Target, the ATP-dependent Clp protease adaptor ClpS from the Bacteroidota/Chlorobiota group: MVKEKTRPSDKGQQLSSENKDLVVHNDDFNTFDFVIKTLIEVCNHEPEQAEQCTLIIHHNGKCVVRTGDYSTLEPMYREILNRGITATIE

Starting binder, a 119-residue nanobody (VHH): EVQLVESGGGVVQPGGSLRLSCAASGFTFSSYLMYWYRQAAGIERELIASIYSLGATYYVDSVKGRFTISRDNSENTMYLQMNSLRAEDTGLYYCAAGRGFGRPDAEYWGQGTLVTVSS

Modelled complex:
């Protein structure tokens, strides 16, 4: 029978739990410090985390800097792009 | 004037240890990514390790677990502790420094210190 299904959505607070990756890619234009500052300010990294991620991007070409649903990652992604850093949501 | 001066190279038997130093001057040391590269005869210079301001490190697989990079920002000095040395580690070891985010490519280079691992 049709049961009242609004409770699952009410209960779950409509969490979008799809786990996406916000990935930053290296480029030949930015400095190490600029990327680190961006990760701290935009992705809420601790300084040591931002430093390690930036070093991984530098040597390996890319690093996942945050995970979350699209609605959470999209504002971060847009701001990273606005700063001239190459990023993708994957 | 920027200078990077390596020291501590020498001749050592396989399984031995050496500690290299790189003294830096002429730039704000703590704001630079520091690298060790090495070059064996007839081979292109290769990155072996790097270290940034707060101590984030990167190592190539061939040296992981045997080499330890470190830095002392108050002394403007970087170090490479090399343990369990092998004949394949023989080469000229360069200190390098850079700020660019792109592929590893240093702005400044030292002249190198020679490490020879032989029986």
């Amino acid at each position: 029978m049709v049961k009242e299904k609004t409770r699952p959505s009410d209960k779950g607070q409509q969490l979008s739990s799809e786990n996406k990756d916000l990935v930053v890619h290296n480029d030949d234009f930015n400095t190490f410090d600029f990327v680190i500052k961006t990760l701290i300010e935009v992705c809420n990294h601790e300084p040591e985390q931002a430093e390690q991620c930036t070093l991984i991007i530098h040597h390996n070409g890319k690093c996942v800097v945050r995970t979350g649903d699209y609605s959470t990652l999209e504002p971060m992604y847009r701001e990273i792009l606005n700063r001239g850093i190459t990023a993708t949501i994957e | 004037e920027v200078q990077l001066v390596e020291s501590g190279g020498g001749v050592v038997q396989p399984g031995g240890s050496l500690r290299l130093s790189c003294a830096a001057s002429g730039f704000t040391f703590s704001s630079y990514l520091m690298y060790w590269y090495r070059q064996a005869a007839g081979i292109e210079r290769e990155l072996i390790a790097s270290i940034y301001s707060l101590g984030a490190t990167y190592y190539v697989d061939s040296v992981k677990g045997r080499f330890t990079i470190s830095r002392d920002n108050s002394e403007n000095t970087m170090y490479l502790q090399m343990n369990s040395l092998r004949a394949e580690d023989t080469g000229l070891y360069y200190c390098a420094a850079g700020r660019g985010f792109g592929r590893p490519d240093a702005e400044y280079w030292g002249q190198g210190t020679l490490v020879t691992v032989s029986s």

The site on ClpS comprises strand residue H25, a loop from N26 to T31, and a helical surface formed by F32, D33, V35, I36 and residues from P47 to N60. In the starting complex, the binder's CDR3 meets the loop and inserts F101 beside target V35, T54 and I57. CDR2 lies along the helices around target E51, while CDR1 faces target F32, L55 and H58. Numbering is sequential along each chain and follows no antibody scheme.

All structures and binding effects are computed, not measured. Each round mutates the best design so far, called the parent.

## Round 1

The Y35Q+Y52I variant is dropped, as it is predicted to bind the target worse. In the parent, CDR1 Y35 hydrogen-bonds to target H58 and CDR2 Y52 to target D33. Glutamine only grazes target H58 and H59, while isoleucine retains the packing against target F32, I36 and E51 but has no hydroxyl to offer D33. Either lost bond could account for the decline.

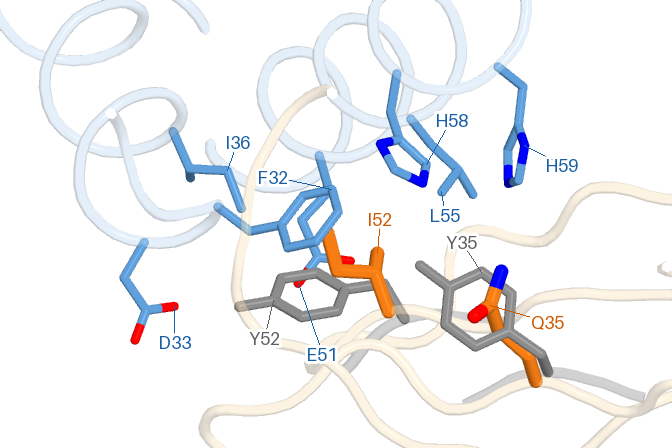
Y52I and Y35Q near target F32, D33, H58 and H59, with old side chains in gray, new ones in orange and target residues in blue. Throughout, dashed lines are the polar contacts of just the one model drawn; the text goes by what most predictions agree on, which may be fewer bonds.

## Round 2

Against the parent, Y52R+L54V loses heavily on predicted affinity. Both positions lie in CDR2, where Y52 covers target F32 and I36, and L54 rests against target P47 and E51. The variant cannot be placed reliably, so its contacts are unknown. A charge beside the hydrophobic patch and a shorter side chain at position 54 are both plausible costs.

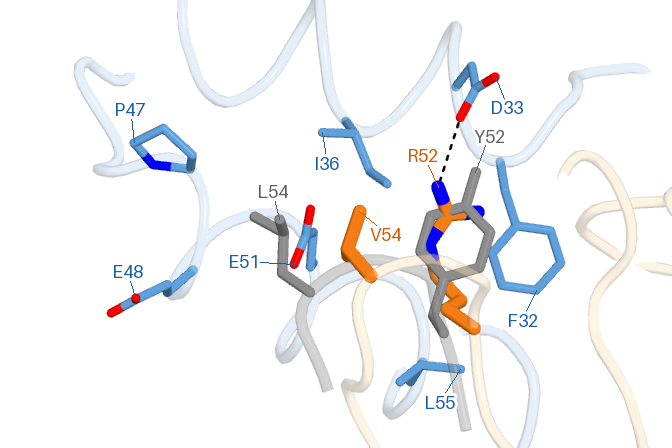
Y52R and L54V with target F32, D33, I36, P47 and E51.

## Round 3

L33I+F101Y is set against the parent, and its computed binding is inferior. In CDR1, I33 keeps the leucine's contact with target F32 and L55 but not H58. In CDR3, Y101 preserves most of the phenylalanine's packing and adds a hydrogen bond to the target H25 backbone. Binder G102 and P104 also lose their interactions with target H58, which may outweigh that gain.

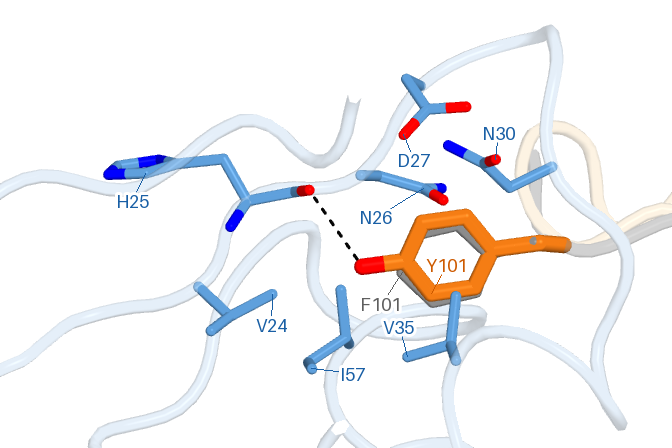
F101Y among target H25, N26, D27, N30, V35 and I57.

## Round 4

With S50R+A56E+G102E+P104E present, the binder's hold on the target is expected to loosen sharply. In the parent, CDR2 S50 hydrogen-bonds to target H59 and CDR3 P104 lies against target H58 and H59, while the backbones of A56 and G102 bond to target E51 and D27, respectively. No dependable complex emerges for the variant. Glutamates beside those acidic residues may be repelled, although the other mutations could matter as much.

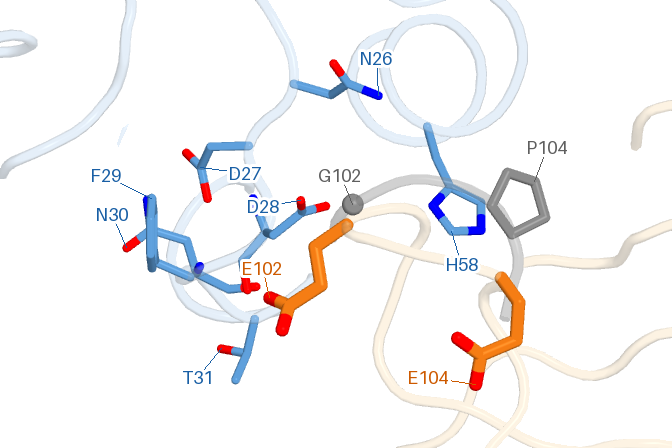
G102E and P104E, laid onto the parent's pose, beside target D27, D28 and H58.

## Round 5

The binder with S31N+Y52V+T57Q+G102D is a far weaker predicted hit than the parent. S31 in CDR1 and T57 in CDR2 are peripheral, whereas Y52 and G102 engage the target directly. The variant's orientation is uncertain, but valine removes the ring that covers target F32, and aspartate would bring negative charge close to target D27.

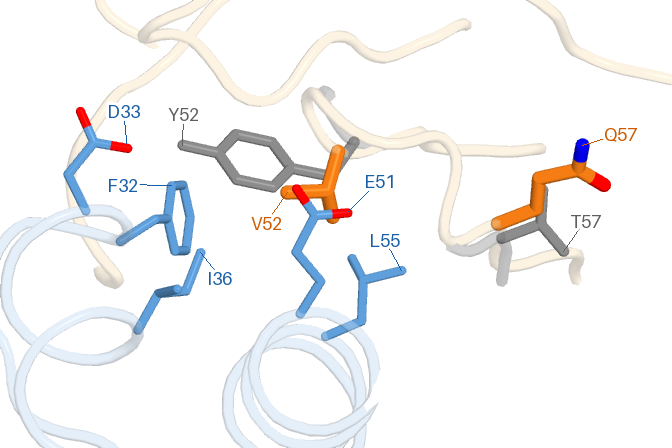
Y52V and T57Q with target F32, D33, I36, E51 and L55.

## Round 6

With S53P+A56L+G100P+P104Q, the binder is predicted to bind much less avidly. Parent residues S53 (CDR2) and G100 (CDR3) hardly meet the target, while A56 sits against target E51 and Q52, and P104 against target H58 and H59. The new interface is unresolved. The introduced prolines might distort loops that bind through their backbones, or leucine might crowd the helix.

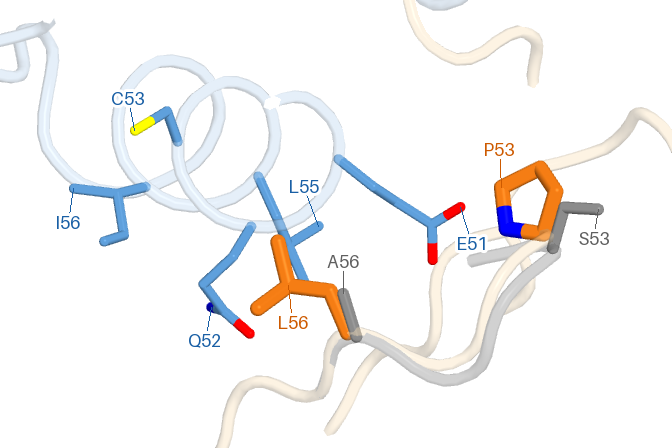
A56L and S53P, superimposed on the parent's pose, near target E51, Q52 and L55.

## Round 7

The Y58A+G100Y+F101K+R103S variant is discarded, with far worse modelled binding. Alanine removes the CDR2 ring that contacts target L55 and H59, and lysine puts a charge where F101 meets target V35 and I57. G100 and R103 make only glancing contact in the parent. Lost hydrophobic packing is a reasonable explanation, though there is no reliable structure to support it.

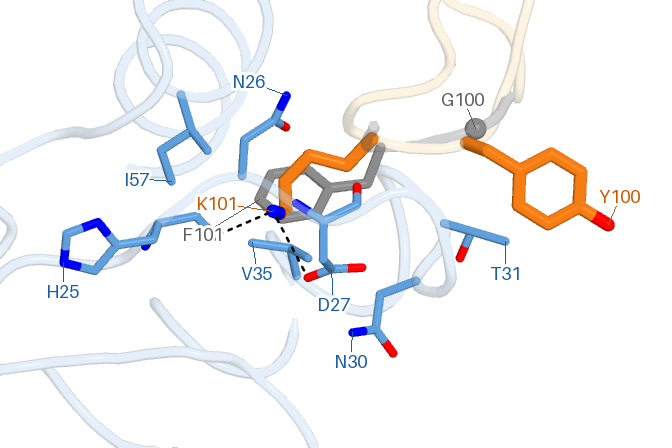
F101K and G100Y with target N26, N30, V35 and I57.

## Round 8

Against the parent, G100R+F101L wins on predicted affinity. Where glycine only brushes the target, CDR3 R100 hydrogen-bonds to the backbone of target F29. L101 touches less of the site than phenylalanine, but it packs against target N26, F32, V35 and I57 and retains its backbone bonds to target N30 and H58. Binder G102 and P104 lose their interactions with target H58.

The new bond, the fit of leucine or both may supply the gain. G100R+F101L is carried forward.

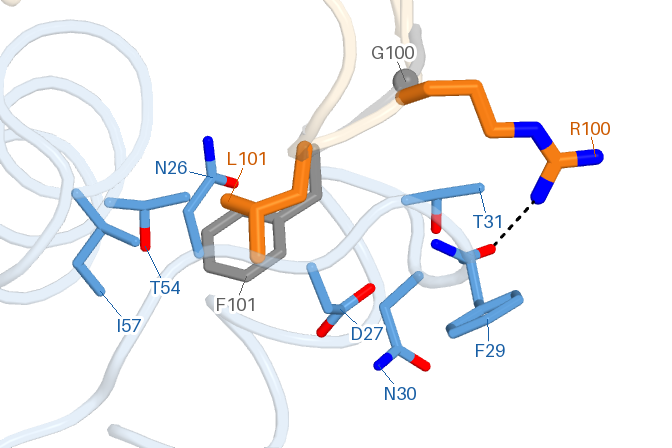
F101L and G100R beside target N26, F29, N30 and I57.

## Round 9

Compared with the new parent, L33D+Y35F+G98K+R103I shows greatly inferior computed binding. In CDR1, aspartate replaces a leucine lodged against target F32, L55 and H58, and phenylalanine lacks the hydroxyl with which Y35 bonds to that histidine. In CDR3, G98 skims target F32 and the R103 backbone bonds to target D28. The variant has no trustworthy placement, but charges near target F32 are a possible cause.

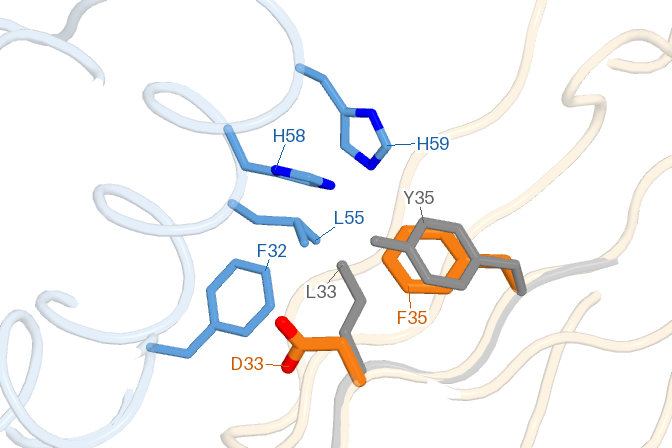
L33D and Y35F, laid onto the parent's pose, facing target F32, L55, H58 and H59.

## Round 10

When L54Y+G102K is present, the modelled hold on the target loosens greatly. Y54 keeps the leucine's packing and backbone bond with target E51 but gives up target P47 and E48. K102 keeps the backbone bond to target D27, adds contact with target D28 and restores the bond to target H58. The lost CDR2 packing may contribute, but the contacts do not explain so large a decline.

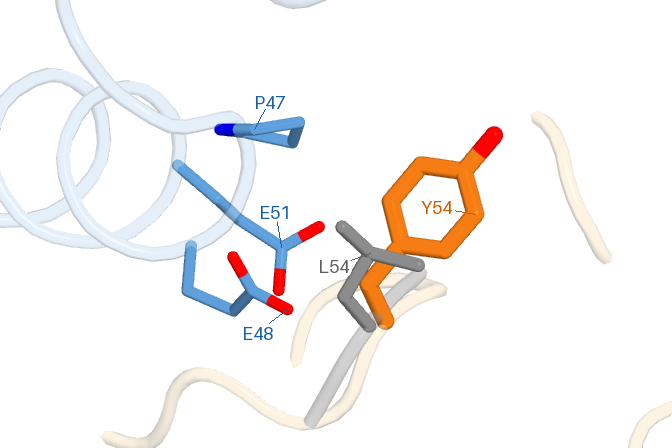
L54Y beside target P47, E48 and E51.

## Round 11

The binder with S53P+Y58H is predicted to be a much weaker hit than the parent. Proline, like serine, scarcely reaches target E51. Histidine at binder position 58 still meets target H59 but loses the tyrosine's contact with target L55. Binder L33 also leaves L55 as binder Y52 gains it, and the bonds from Y35 to target H58 and from Y52 to target D33 disappear. These scattered changes suggest a shift across the interface.

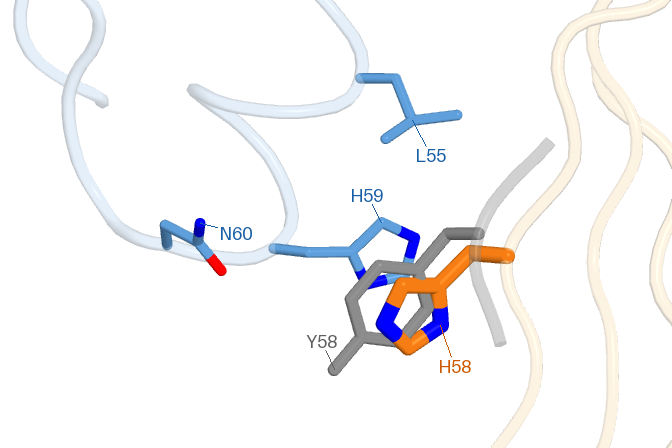
Binder Y58H with target L55, H59 and N60.

## Round 12

With S31Y+L33W+Y58T+L101G, the binder is expected to bind far less avidly. The mutations enlarge CDR1 residues near target D33 and F32, remove the ring over target L55 and H59, and delete the side chain that reaches target V35 and I57. No clear binding mode is obtained. Crowding in one place and cavities in others could both contribute.

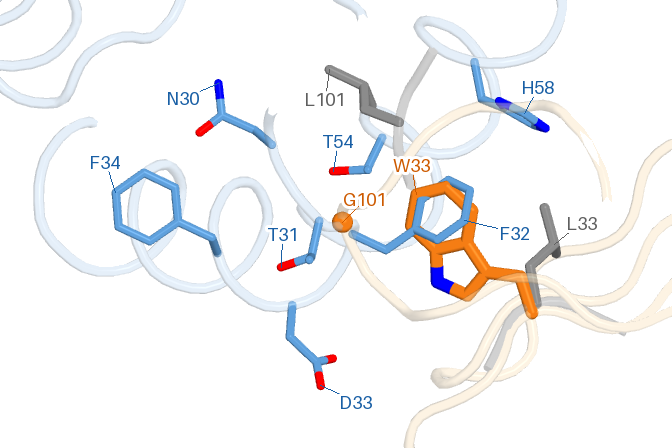
L101G and L33W, superimposed on the parent's pose, near target N30, F32, T54 and H58.

## Round 13

The A56S+T57S+R103S+D105N variant is a keeper, predicted to bind the target better. In CDR2, S56 retains the backbone bond to target E51 and adds a side-chain bond, a natural pairing of hydroxyl and carboxylate, although packing against target Q52 is lost. S57, like threonine, stays peripheral. In CDR3, S103 gives up a backbone bond to target D28, while N105 rests against target H58, where aspartate has no steady contact. Binder L101 loses contact with target V35.

S56 and N105 are plausible contributors, but neither is tested alone. All four mutations join the parent.

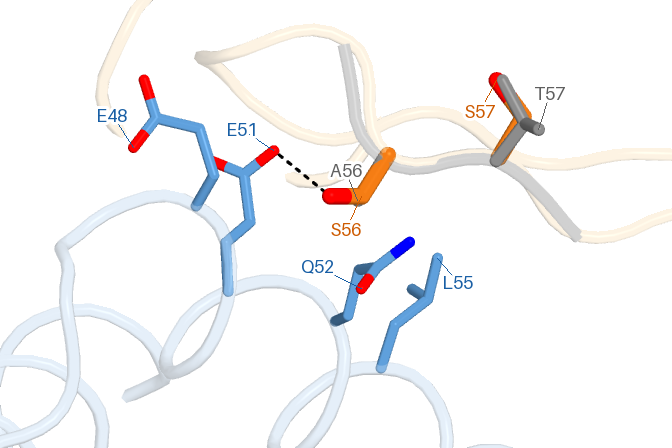
A56S and T57S with target E48, E51, Q52 and L55.

## Round 14

Against this parent, S56Y+R99D+R100I+G102N loses by a wide margin on predicted affinity. The mutations replace the small serine at target E51 and the arginine that bonds to and lies against target F29. They also alter R99 and G102, whose backbones pair with target F32 and D27. The complex cannot be modelled with confidence, so crowding at position 56 and loss of the R100 bond remain inferences.

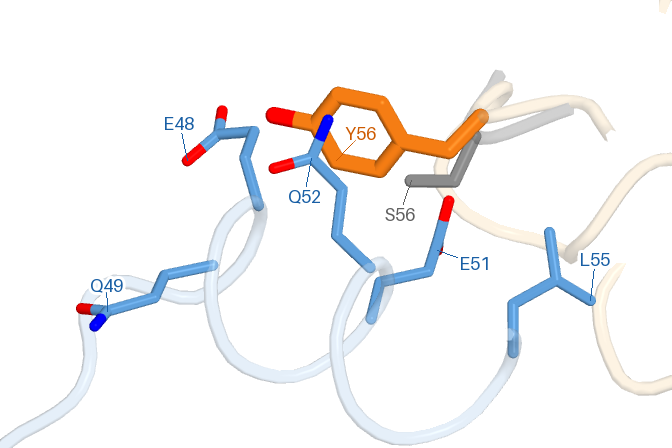
S56Y, laid onto the parent's pose, near target E48, E51, Q52 and L55.

## Round 15

L33F+L54N+S56T+N105D is set against the parent, and its computed binding proves far inferior. In the parent, L33 meets target F32, L55 and H58, L54 covers target P47, E48 and E51, S56 bonds to E51, and N105 touches target H58. The variant's contacts are uncertain. Added bulk at positions 33 and 56, polarity at 54 or the restored charge at 105 could each be unfavorable.

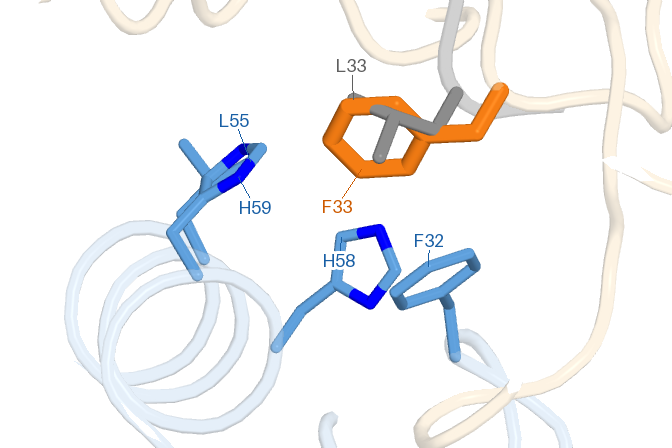
L33F facing target F32, L55, H58 and H59.

## Round 16

With S57A+R99P present, the binder's predicted hold on the target stays about the same. Position 57 remains at the fringe of target L55, and P99 keeps the arginine's backbone bond to target F32, presumably through its carbonyl. Binder Y35 gains packing against target H58 without evident benefit. Neither replaced side chain appears essential, and the parent is retained.

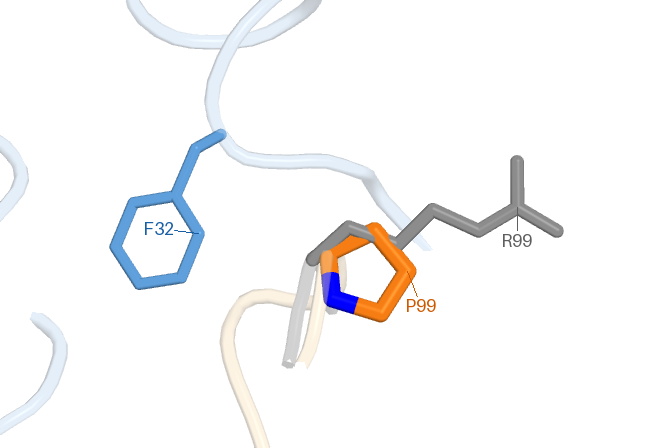
R99P beside target F32.

## Round 17

The binder with L101F+S103R is a weaker predicted hit than the parent. Both mutations restore starting CDR3 residues. F101 adds packing against target D27, N30, T31, V35 and T54 but loses target F32, while R103, like serine, makes only marginal contact. Binder S31 loses a hydrogen bond to target D33. Together with round 8, this suggests that leucine fits better despite touching less, although an effect of position 103 cannot be excluded.

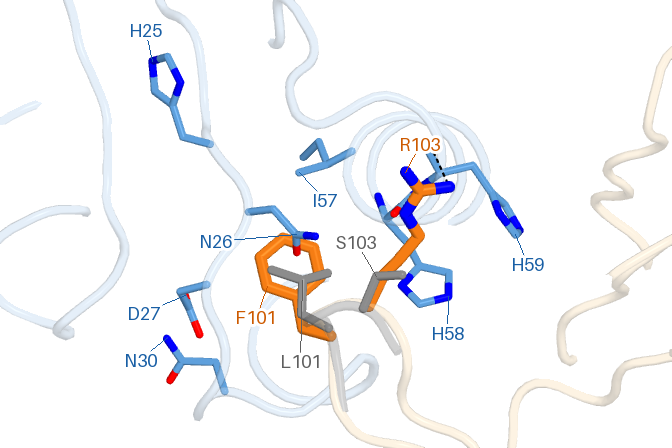
L101F and S103R with target N26, D27, N30, I57 and H58.

## Final design and target preferences

The best design is the round 13 variant, which carries A56S+T57S+G100R+F101L+R103S+D105N. Its predicted binding is far better than that of the starting nanobody, and its interface is modelled with confidence.

Final sequence: EVQLVESGGGVVQPGGSLRLSCAASGFTFSSYLMYWYRQAAGIERELIASIYSLGSSYYVDSVKGRFTISRDNSENTMYLQMNSLRAEDTGLYYCAAGRRLGSPNAEYWGQGTLVTVSS

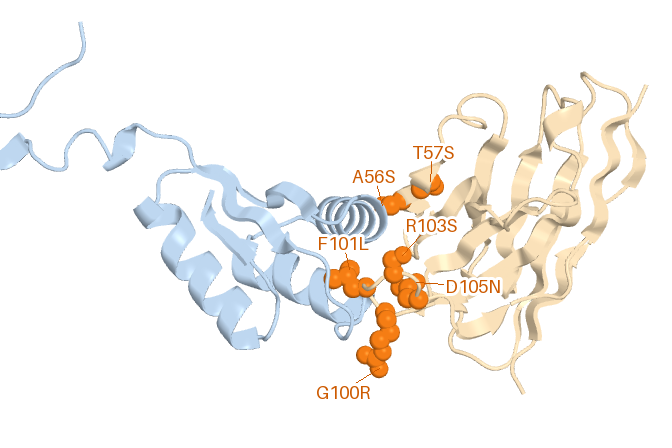
The whole final complex, with the target in pale blue, the binder in pale orange and side chains that differ from the start as orange spheres.

The predictions favor a CDR3 whose backbone at positions 99, 101 and 102 pairs with that of target F32, N30 and D27. They favor a hydrophobic side chain at 101, with leucine in the best designs, along with arginine at 100 to reach target F29, glycine at 102 and neutral asparagine at 105 beside target H58.

Along the helices, the favored binder uses L33, Y52 and Y58 to cover the hydrophobic surface of target F32, I36 and L55, with leucine at 54 against target P47. Hydroxyl groups supply hydrogen bonds, from binder S31 and Y52 to target D33, Y35 to target H58, S50 to target H59 and S56 to target E51. The binder backbone from 54 to 56 also holds that glutamate. Positions 57 and 99 appear to tolerate some change.

The predictions disfavor variants that put charge against the hydrophobic surface, add acids near target D27 or E51, place bulky residues at binder positions 33, 56 or 102, or replace the interface tyrosines. Because every round combines mutations, these preferences for individual positions are inferred rather than isolated.